A lysine on a helix of small ribosomal subunit protein uS15 from Bacteroides thetaiotaomicron is the most distinctive residue of this site, where both chains of an antibody Fv meet it. All structures and effects described here are model predictions, and none has been tested by experiment.

Target sequence: MYLDAAEKQEIFGKYGKSNSDTGSTEAQIALFSYRISHLTEHMKLNRKDYSTERALTMLVAKRRRLLNYLKDKDITRYRSIVKELGLRK

Starting Fv: VH: QVQLVQSGAEVKKPGSSVKVSCKASGGSVLHLVISWVRQAPGQGLEYLGWIYVYDGETKYNEKFKGRVTITADKSTSTAYMELSSLRSEDTAVYYCARGIKFGRIFLPLRYWGQGTMVTVSS VL: DVVMTQSPLSLPVTLGQPASISCRSSQSVLLSSGNNDLYWFQQRPGQSPRRLIYKISNRDSGVPDRFSGSGSGTDFTLKISRVEAEDVGVYYCMQEHGLLFTFGQGTKLEIK

Co-folded model of the target and the binder:
């Protein structure tokens, strides 16, 4: 629907890091950021779609938890992904 | 499932303009970036610029700035490249290519159109 | 201002032998910058270009594992471990810089 399998794989290849336990954290943050951007645009056209609004709110919360996890684990990786994705500091 | 279909070949006189279309299908139109690349006969690839279809933002290779205009119609997922003041050295195959851009993420040039031959001759 | 220089420009190879294509950039590829990357493309005769490799060394889906990319800074290499007849074509490196792209001149791979 939003990204095909090859595009998802490219995000993991570009944003996956060396630590295998947390190597997918940056990739997951990037995927959530894509989904959040997509649903945000949907909401501009469909202001009363409350089920999508709730899903968007949940995705933002999930991304925040992943960002907080990364911040606690490795502040340098956190700062790098925030800068790479253009997220608020 | 993603496809890019370009308009047909064109024969043009020097000094005129050409407009090539590129219709994207089979993927999301959100975050869609269409790039344009050309290849003169027997020569290499040359990047022209891109358009972010959602808001019409463009970026051009400085070499072509002032002669190339890239536009889009997001309702039909179609991008257009117009090259003005044509010269014989503009004879080339013109390709469009699809990517995805959101924030600083750029997934460029993953899917390519079939190419459009533009011949400039007197 | 980025210039990408490939060598060799013509590469005749015997079937089953390795091939190596070099690419040098006038500006360093800084992967930690969000607007810099290095790609490889293949263009078979009469076909549109096909992306092979992104971020220096990652193969795209469907690209055989005999293709590999390496390098850093300004110097990059595409290797084919055993050339097959279907590998005939022109290979291009490309640098992403400041949300624009610059191709090398191409390397024509031919079977001897």
């Amino acid at each position: 629907m939003y990204l095909d399998a090859a595009e998802k794989q490219e995000i993991f290849g570009k944003y996956g890091k060396s630590n295998s336990d947390t190597g997918s954290t940056e990739a997951q943050i990037a995927l959530f950021s894509y989904r959040i951007s997509h649903l945000t645009e949907h909401m501009k056209l469909n202001r009363k779609d409350y089920s999508t609004e709730r899903a968007l709110t949940m995705l933002v919360a999930k991304r925040r938890r992943l960002l907080n996890y990364l911040k606690d684990k490795d502040i340098t990786r956190y700062r790098s992904i925030v800068k790479e994705l253009g997220l608020r500091k | 499932q993603v496809q890019l279909v370009q308009s047909g070949a064109e024969v043009k006189k020097p000094g005129s303009s050409v407009k090539v279309s590129c219709k994207a299908s089979g993927g999301s139109v959100l975050h869609l970036v269409i790039s344009w690349v050309r290849q003169a006969p027997g020569q290499g690839l040359e990047y022209l610029g891109w358009i972010y279809v959602y808001d019409g933002e463009t970026k051009y290779n400085e070499k072509f700035k002032g002669r190339v205009t890239i536009t889009a119609d997001k309702s039909t997922s179609t991008a257009y490249m117009e090259l003005s003041s044509l010269r014989s050295e503009d004879t080339a195959v013109y390709y469009c290519a699809r990517g995805i851009k959101f924030g600083r993420i750029f997934l460029p040039l993953r899917y390519w159109g079939q190419g459009t031959m533009v011949t400039v001759s007197s | 201002d980025v210039v990408m220089t490939q060598s060799p420009l013509s590469l005749p190879v015997t079937l089953g032998q390795p091939a190596s294509i070099s690419c040098r950039s006038s500006q360093s590829v800084l992967l930690s910058s969000g607007n810099n990357d290095l790609y490889w493309f293949q263009q078979r005769p009469g076909q549109s270009p096909r992306r092979l490799i992104y971020k220096i060394s990652n193969r795209d889906s469907g690209v055989p594992d005999r293709f590999s990319g390496s390098g850093s800074g300004t110097d990059f290499t595409l290797k084919i471990s055993r050339v097959e007849a279907e590998d005939v074509g022109v290979y291009y490196c490309m640098q992403e810089h400041g949300l624009l792209f610059t191709f090398g001149q191409g390397t024509k791979l031919e079977i001897k």

Numbering is sequential along each chain; binder residues are marked VH or VL, and unmarked residues belong to the target. The lysine, Lys14, forms a salt bridge with VL Asp37 and hydrogen bonds with VL Tyr39 and the backbone of VH Phe106. Nearby, Glu7 pairs with VH Arg98 and Glu10 with VL Arg51, while CDR-H3 covers a hydrophobic patch formed by Ile11, Tyr15, Tyr34 and Leu85.

Step 1 applies VH p.Ile105Leu + VL p.Leu99Phe, and predicted affinity rises. In CDR-H3, VH Leu105 keeps Tyr15 and trades Leu85 for Ile11, while VL residue 99 in CDR-L3 has no steady contact in either form. Leucine's shape may suit the patch better, although neither swap is isolated. This design becomes the current lead, the base and comparator for each step until it is replaced.

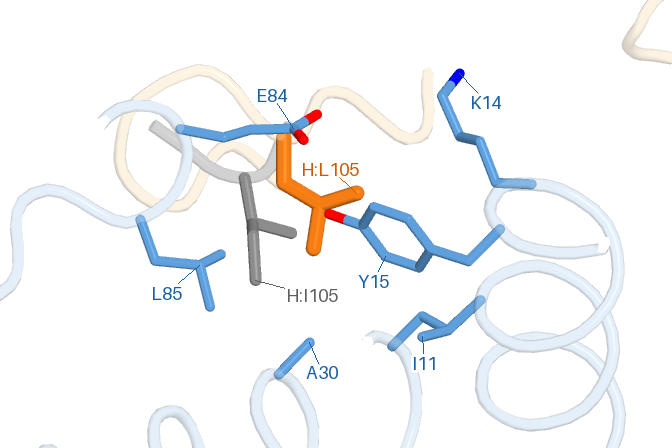
VH p.Ile105Leu near Ile11, Tyr15 and Leu85, with the old side chain gray, the new one orange and target residues blue. The close-ups each come from a single predicted structure, whose polar contacts are dashed; the text counts only contacts that most of the models share.

With VH p.Arg104Leu + VH p.Leu109Phe in step 2, predicted affinity falls. VH Leu104 retains the arginine's backbone hydrogen bond to Glu84 and adds contact with Lys83. VH residue 109, also in CDR-H3, engages the target neither before nor after, but VH Ile100 leaves Glu7, suggesting an indirect effect on the loop.

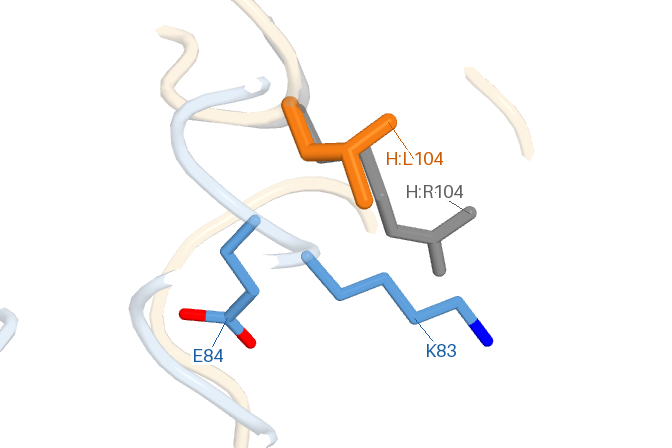
VH p.Arg104Leu beside Lys83 and Glu84.

Step 3 tries VH p.Ile100Val + VH p.Arg104Leu, and predicted affinity falls sharply. VH Leu104 behaves as before, while the shorter VH Val100 gives up Glu7 and Tyr34 for Leu3. That lost packing may contribute, but the two swaps cannot be separated.

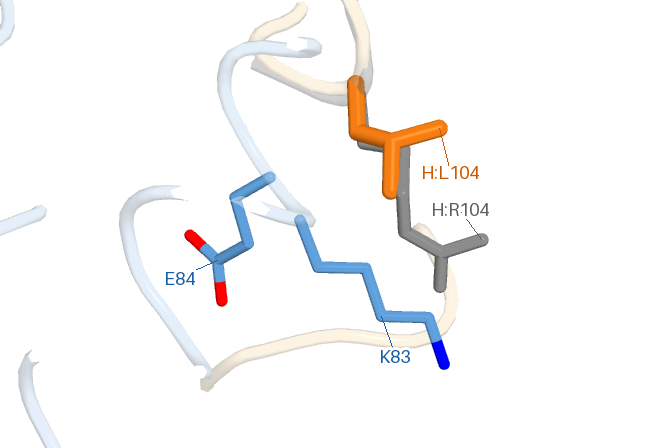
VH p.Arg104Leu with Lys83 and Glu84.

In step 4, VH p.Phe102Val + VH p.Leu105Asp, predicted affinity falls. VH Val102 stays on the hydrophobic patch, exchanging Ser33 for Ile11, Tyr15 and Ala30. VH Asp105 gains a salt bridge to Lys14 and a hydrogen bond to Tyr15, but leaves Ile11 and sits near Glu84. Repulsion and the cost of burying a charge may outweigh the new bonds.

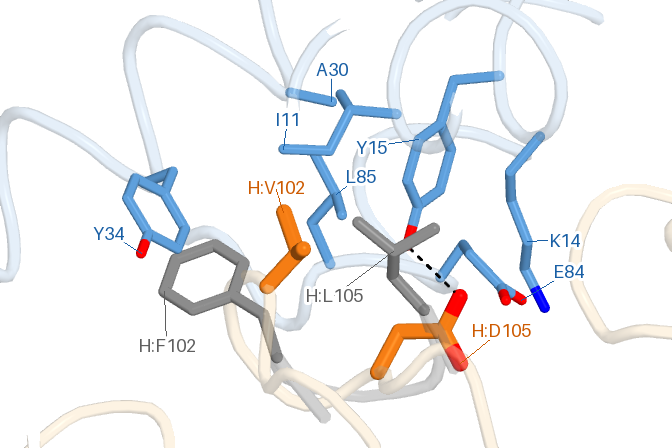
VH p.Phe102Val + VH p.Leu105Asp among Lys14, Tyr15, Tyr34 and Glu84.

Step 5 alters CDR-L2 with VL p.Lys55Val + VL p.Ser61Asn, and predicted affinity falls steeply. VL Val55 still touches Lys14, but its side chain cannot donate the hydrogen bond that lysine gives to the target backbone. VL Asn61 only grazes Ala6 and Gln9, whereas serine rests against Ala6. Either loss could matter.

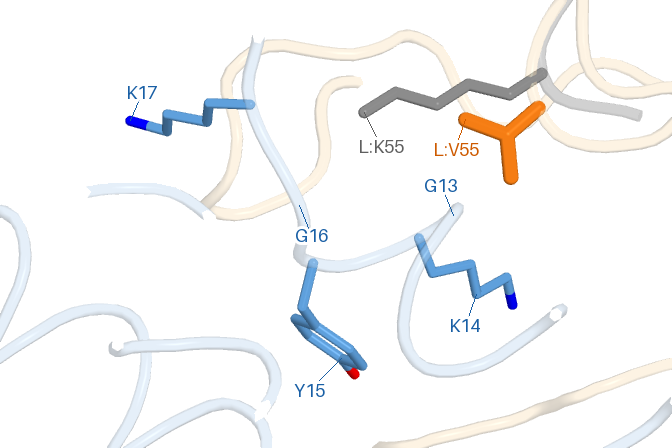
VL p.Lys55Val beside the stretch from Gly13 to Lys17.

For step 6, VH p.Ile100Leu + VH p.Arg104Leu, predicted affinity falls. VH Leu100 keeps Glu7 but loses Tyr34, and VH Leu104 again holds Glu84 and adds Lys83. VH Leu105 also slips off Ile11, so looser packing on the patch is a possible cause.

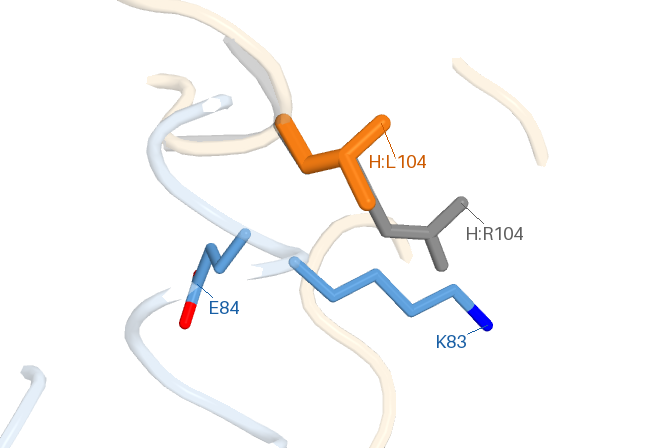
VH p.Arg104Leu next to Lys83 and Glu84.

Step 7 combines VH p.Gly103Met + VH p.Leu107Tyr + VL p.Tyr54Arg, and predicted affinity falls. VH Met103 reaches Ser33, Leu85 and Leu87, where glycine hardly meets the target. However, VH Tyr107 loses Lys14, and VL Arg54, in the framework, loses Gly13 and the hydrogen bond to the Gln9 backbone. The Fv also shifts on the target, obscuring each swap's role.

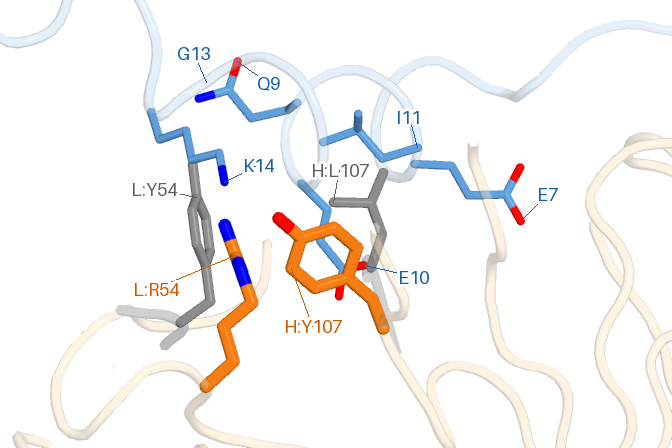
VH p.Leu107Tyr + VL p.Tyr54Arg around Gln9, Glu10, Gly13 and Lys14.

After VH p.Leu105Ile + VL p.Asp37Glu in step 8, predicted affinity falls. The restored VH Ile105 returns from Ile11 to Leu85, and the longer VL Glu37 in CDR-L1 preserves the Lys14 salt bridge. VH Ile100 loses Glu7 and Tyr34. Like step 1, this fits a preference for VH Leu105 without proving one.

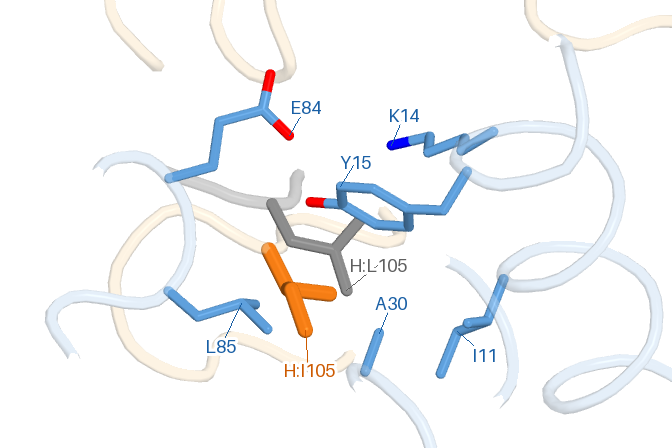
VH p.Leu105Ile among Ile11, Tyr15 and Leu85.

Step 9, VH p.Ile100Val + VH p.Arg104Lys + VL p.Asn35Ser, leaves predicted affinity about level, and the current lead stands. VH Val100 loses Glu7 but this time keeps Tyr34. VH Lys104 preserves the backbone bond to Glu84 while placing its charge near Lys83, and VL residue 35 has no lasting contact either way.

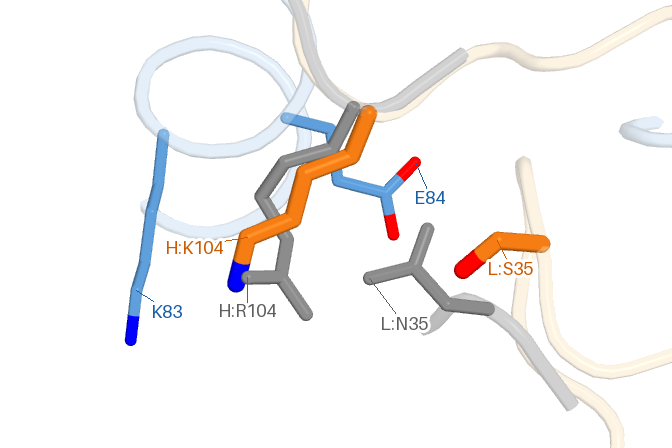
VH p.Arg104Lys + VL p.Asn35Ser, shown with Lys83 and Glu84.

Step 10 introduces VH p.Val29Ile + VH p.Phe102Leu + VL p.Gly34Ile, and predicted affinity rises slightly. Where glycine has no steady contact, VL Ile34 in CDR-L1 lies against Lys14, Tyr15 and Glu84, and VL Glu96 gains a salt bridge to Lys14. VH Leu102 keeps the phenylalanine's partners and adds Ala30, while VH residue 29 in CDR-H1 remains disengaged. Fuller enclosure of Lys14 plausibly helps, and all three swaps join the current lead.

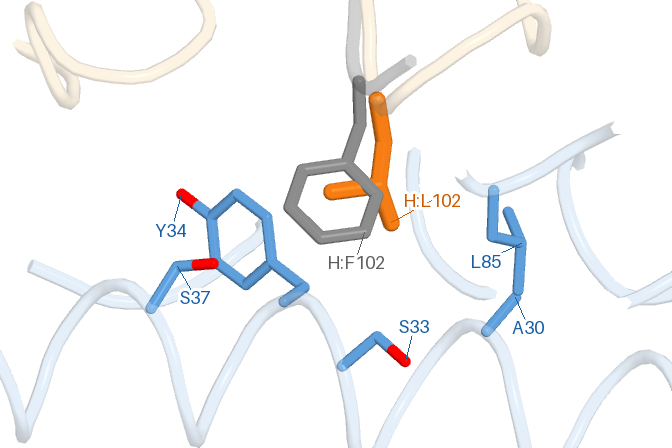
VH p.Phe102Leu among Ala30, Ser33, Tyr34 and Leu85.

When step 11 applies VH p.Ile100Leu + VH p.Arg104Leu to this design, predicted affinity is essentially unchanged, and neither swap is kept. VH Leu100 retains Glu7, while VH Leu104 holds Glu84 and removes a positive charge near Lys83. The pair may cost less than in step 6 because VH Ile100 no longer has a Tyr34 contact to lose.

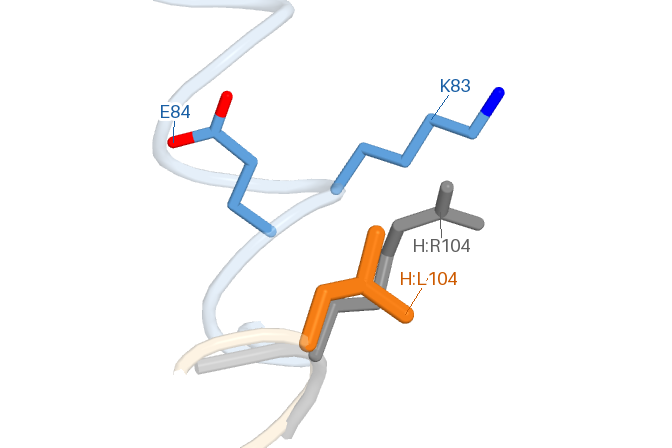
VH p.Arg104Leu alongside Lys83 and Glu84.

With VH p.Tyr54His + VH p.Leu102Ile in step 12, predicted affinity holds roughly steady, and the current lead remains. In CDR-H2, VH Tyr54 only brushes Glu41 and Lys44, so little is lost when histidine makes no stable contact. VH Ile102 keeps Tyr34 but drops Ala30, Ser33 and Leu85; the contacts do not explain why this is tolerated.

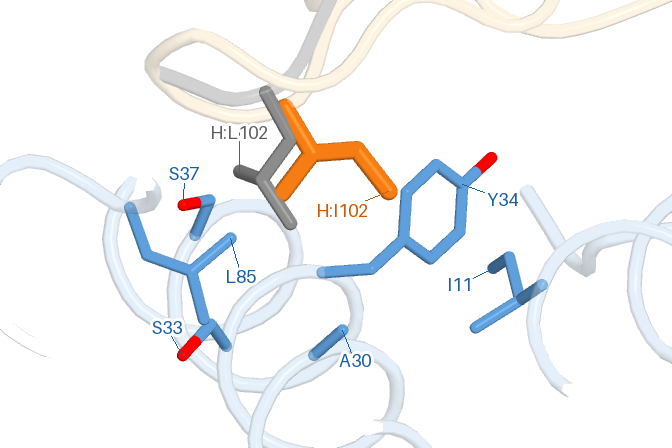
VH p.Leu102Ile near Ala30, Ser33, Tyr34 and Leu85.

Step 13 restores starting residues through VH p.Leu105Ile + VL p.Ile34Gly + VL p.Phe99Leu, and predicted affinity falls sharply. VL Gly34 forfeits the packing against Lys14, Tyr15 and Glu84, which VH Ile105 apparently cannot offset by adding Glu84 and Leu85. VL residue 99 still lacks a steady contact, though an indirect role is possible.

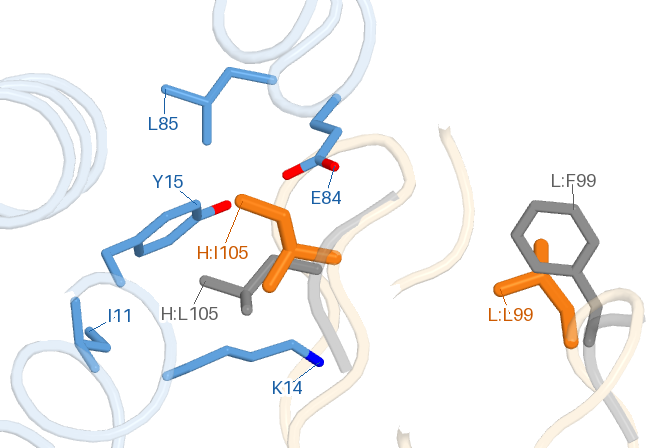
VH p.Leu105Ile + VL p.Phe99Leu, shown with Lys14, Tyr15, Glu84 and Leu85.

In step 14, VH p.Arg104Leu + VL p.Leu30Asp, predicted affinity rises slightly, and both swaps enter the current lead. VH Leu104 keeps the packing against Lys83 and Glu84 and the backbone bond, without arginine's like charge near Lys83. Relief of repulsion may help, but this swap's mixed history points to context or to VL Asp30, although that CDR-L1 position has no steady contact before or after.

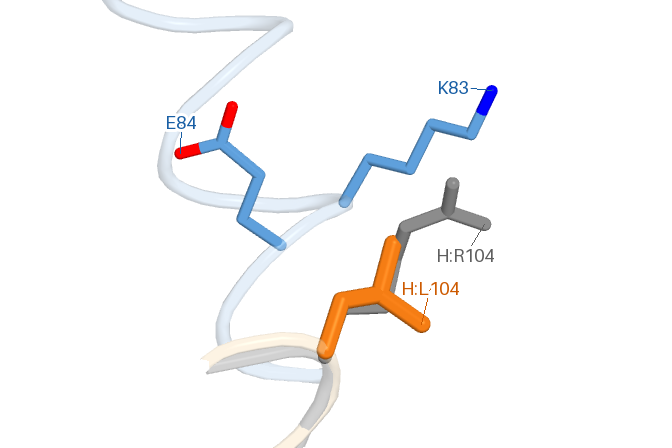
VH p.Arg104Leu close to Lys83 and Glu84.

Step 15 makes VH p.Lys101Leu + VH p.Phe106Trp + VL p.Ile34Val, and predicted affinity falls. VH residue 101 stays out of regular contact, and VH Trp106 keeps the backbone hydrogen bond to Lys14. The smaller VL Val34 retains Glu84 but loses Lys14 and Tyr15, which may account for part of the drop.

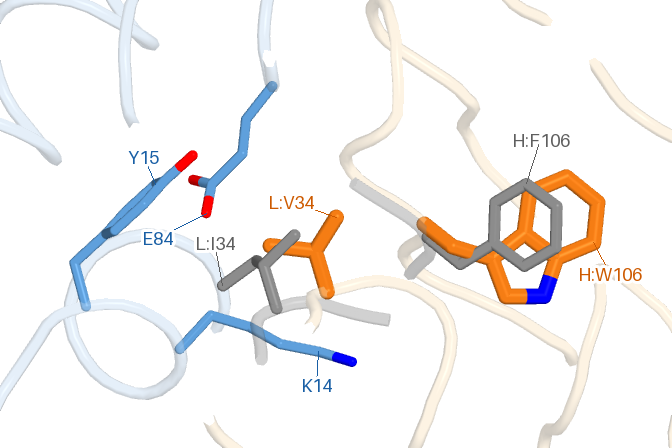
VL p.Ile34Val + VH p.Phe106Trp around Lys14, Tyr15 and Glu84.

With VH p.Ile100Val + VL p.Ile34Val in step 16, predicted affinity falls slightly. VH Val100 moves from Glu7 to Leu3, and VL Val34 keeps Tyr15 and Glu84 but again loses Lys14. The extra reach of isoleucine appears useful at one or both positions.

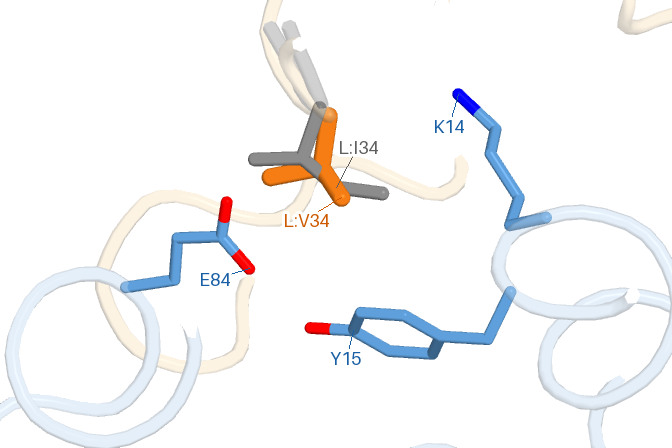
VL p.Ile34Val beside Lys14, Tyr15 and Glu84.

The best design overall comes from step 14 and carries VH p.Val29Ile + p.Phe102Leu + p.Arg104Leu + p.Ile105Leu and VL p.Leu30Asp + p.Gly34Ile + p.Leu99Phe. Its predicted affinity is far above that of the starting Fv, with moderate confidence in the modelled interface.

Final Fv: VH: QVQLVQSGAEVKKPGSSVKVSCKASGGSILHLVISWVRQAPGQGLEYLGWIYVYDGETKYNEKFKGRVTITADKSTSTAYMELSSLRSEDTAVYYCARGIKLGLLFLPLRYWGQGTMVTVSS VL: DVVMTQSPLSLPVTLGQPASISCRSSQSVDLSSINNDLYWFQQRPGQSPRRLIYKISNRDSGVPDRFSGSGSGTDFTLKISRVEAEDVGVYYCMQEHGFLFTFGQGTKLEIK

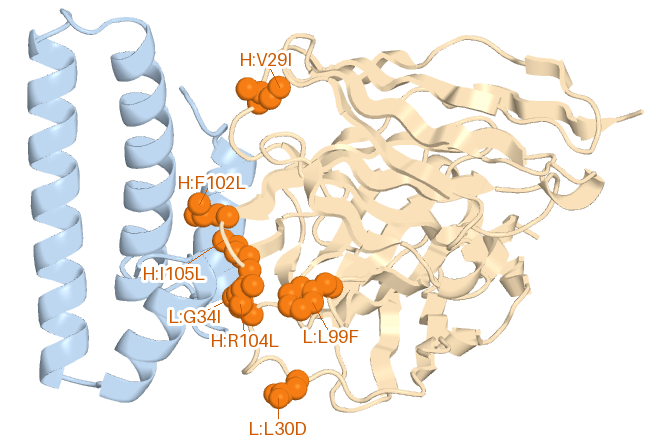
The whole final complex, with the target pale blue, the Fv pale orange and side chains that differ from the start as orange spheres.

The predictions favor a binder that surrounds Lys14, with carboxylates at VL 37 and VL 96, hydrogen bonds from VL Tyr39 and the VH 106 backbone, and aliphatic packing from VL Ile34, VH Leu105 and VH Leu107. Around this core, the best design pairs VH Arg98 with Glu7, and VH Arg110 and VL Arg51 with Glu10. It also keeps an aromatic ring at VL 54 and a donor to the target backbone at VL 55. A hydrophobic residue suits VH 102, where leucine and isoleucine appear comparable, and isoleucine is the safest choice at VH 100. VH 104 bonds to Glu84 through its backbone, and its preferred side chain seems to depend on context.

Because every swap is made alongside others, the cautions are inferences. The predictions disfavor an acid at VH 105 beside Glu84, a shorter side chain at VL 34, loss of the donor at VL 55, and bulkier residues at VH 103 and VH 107 combined with arginine at VL 54.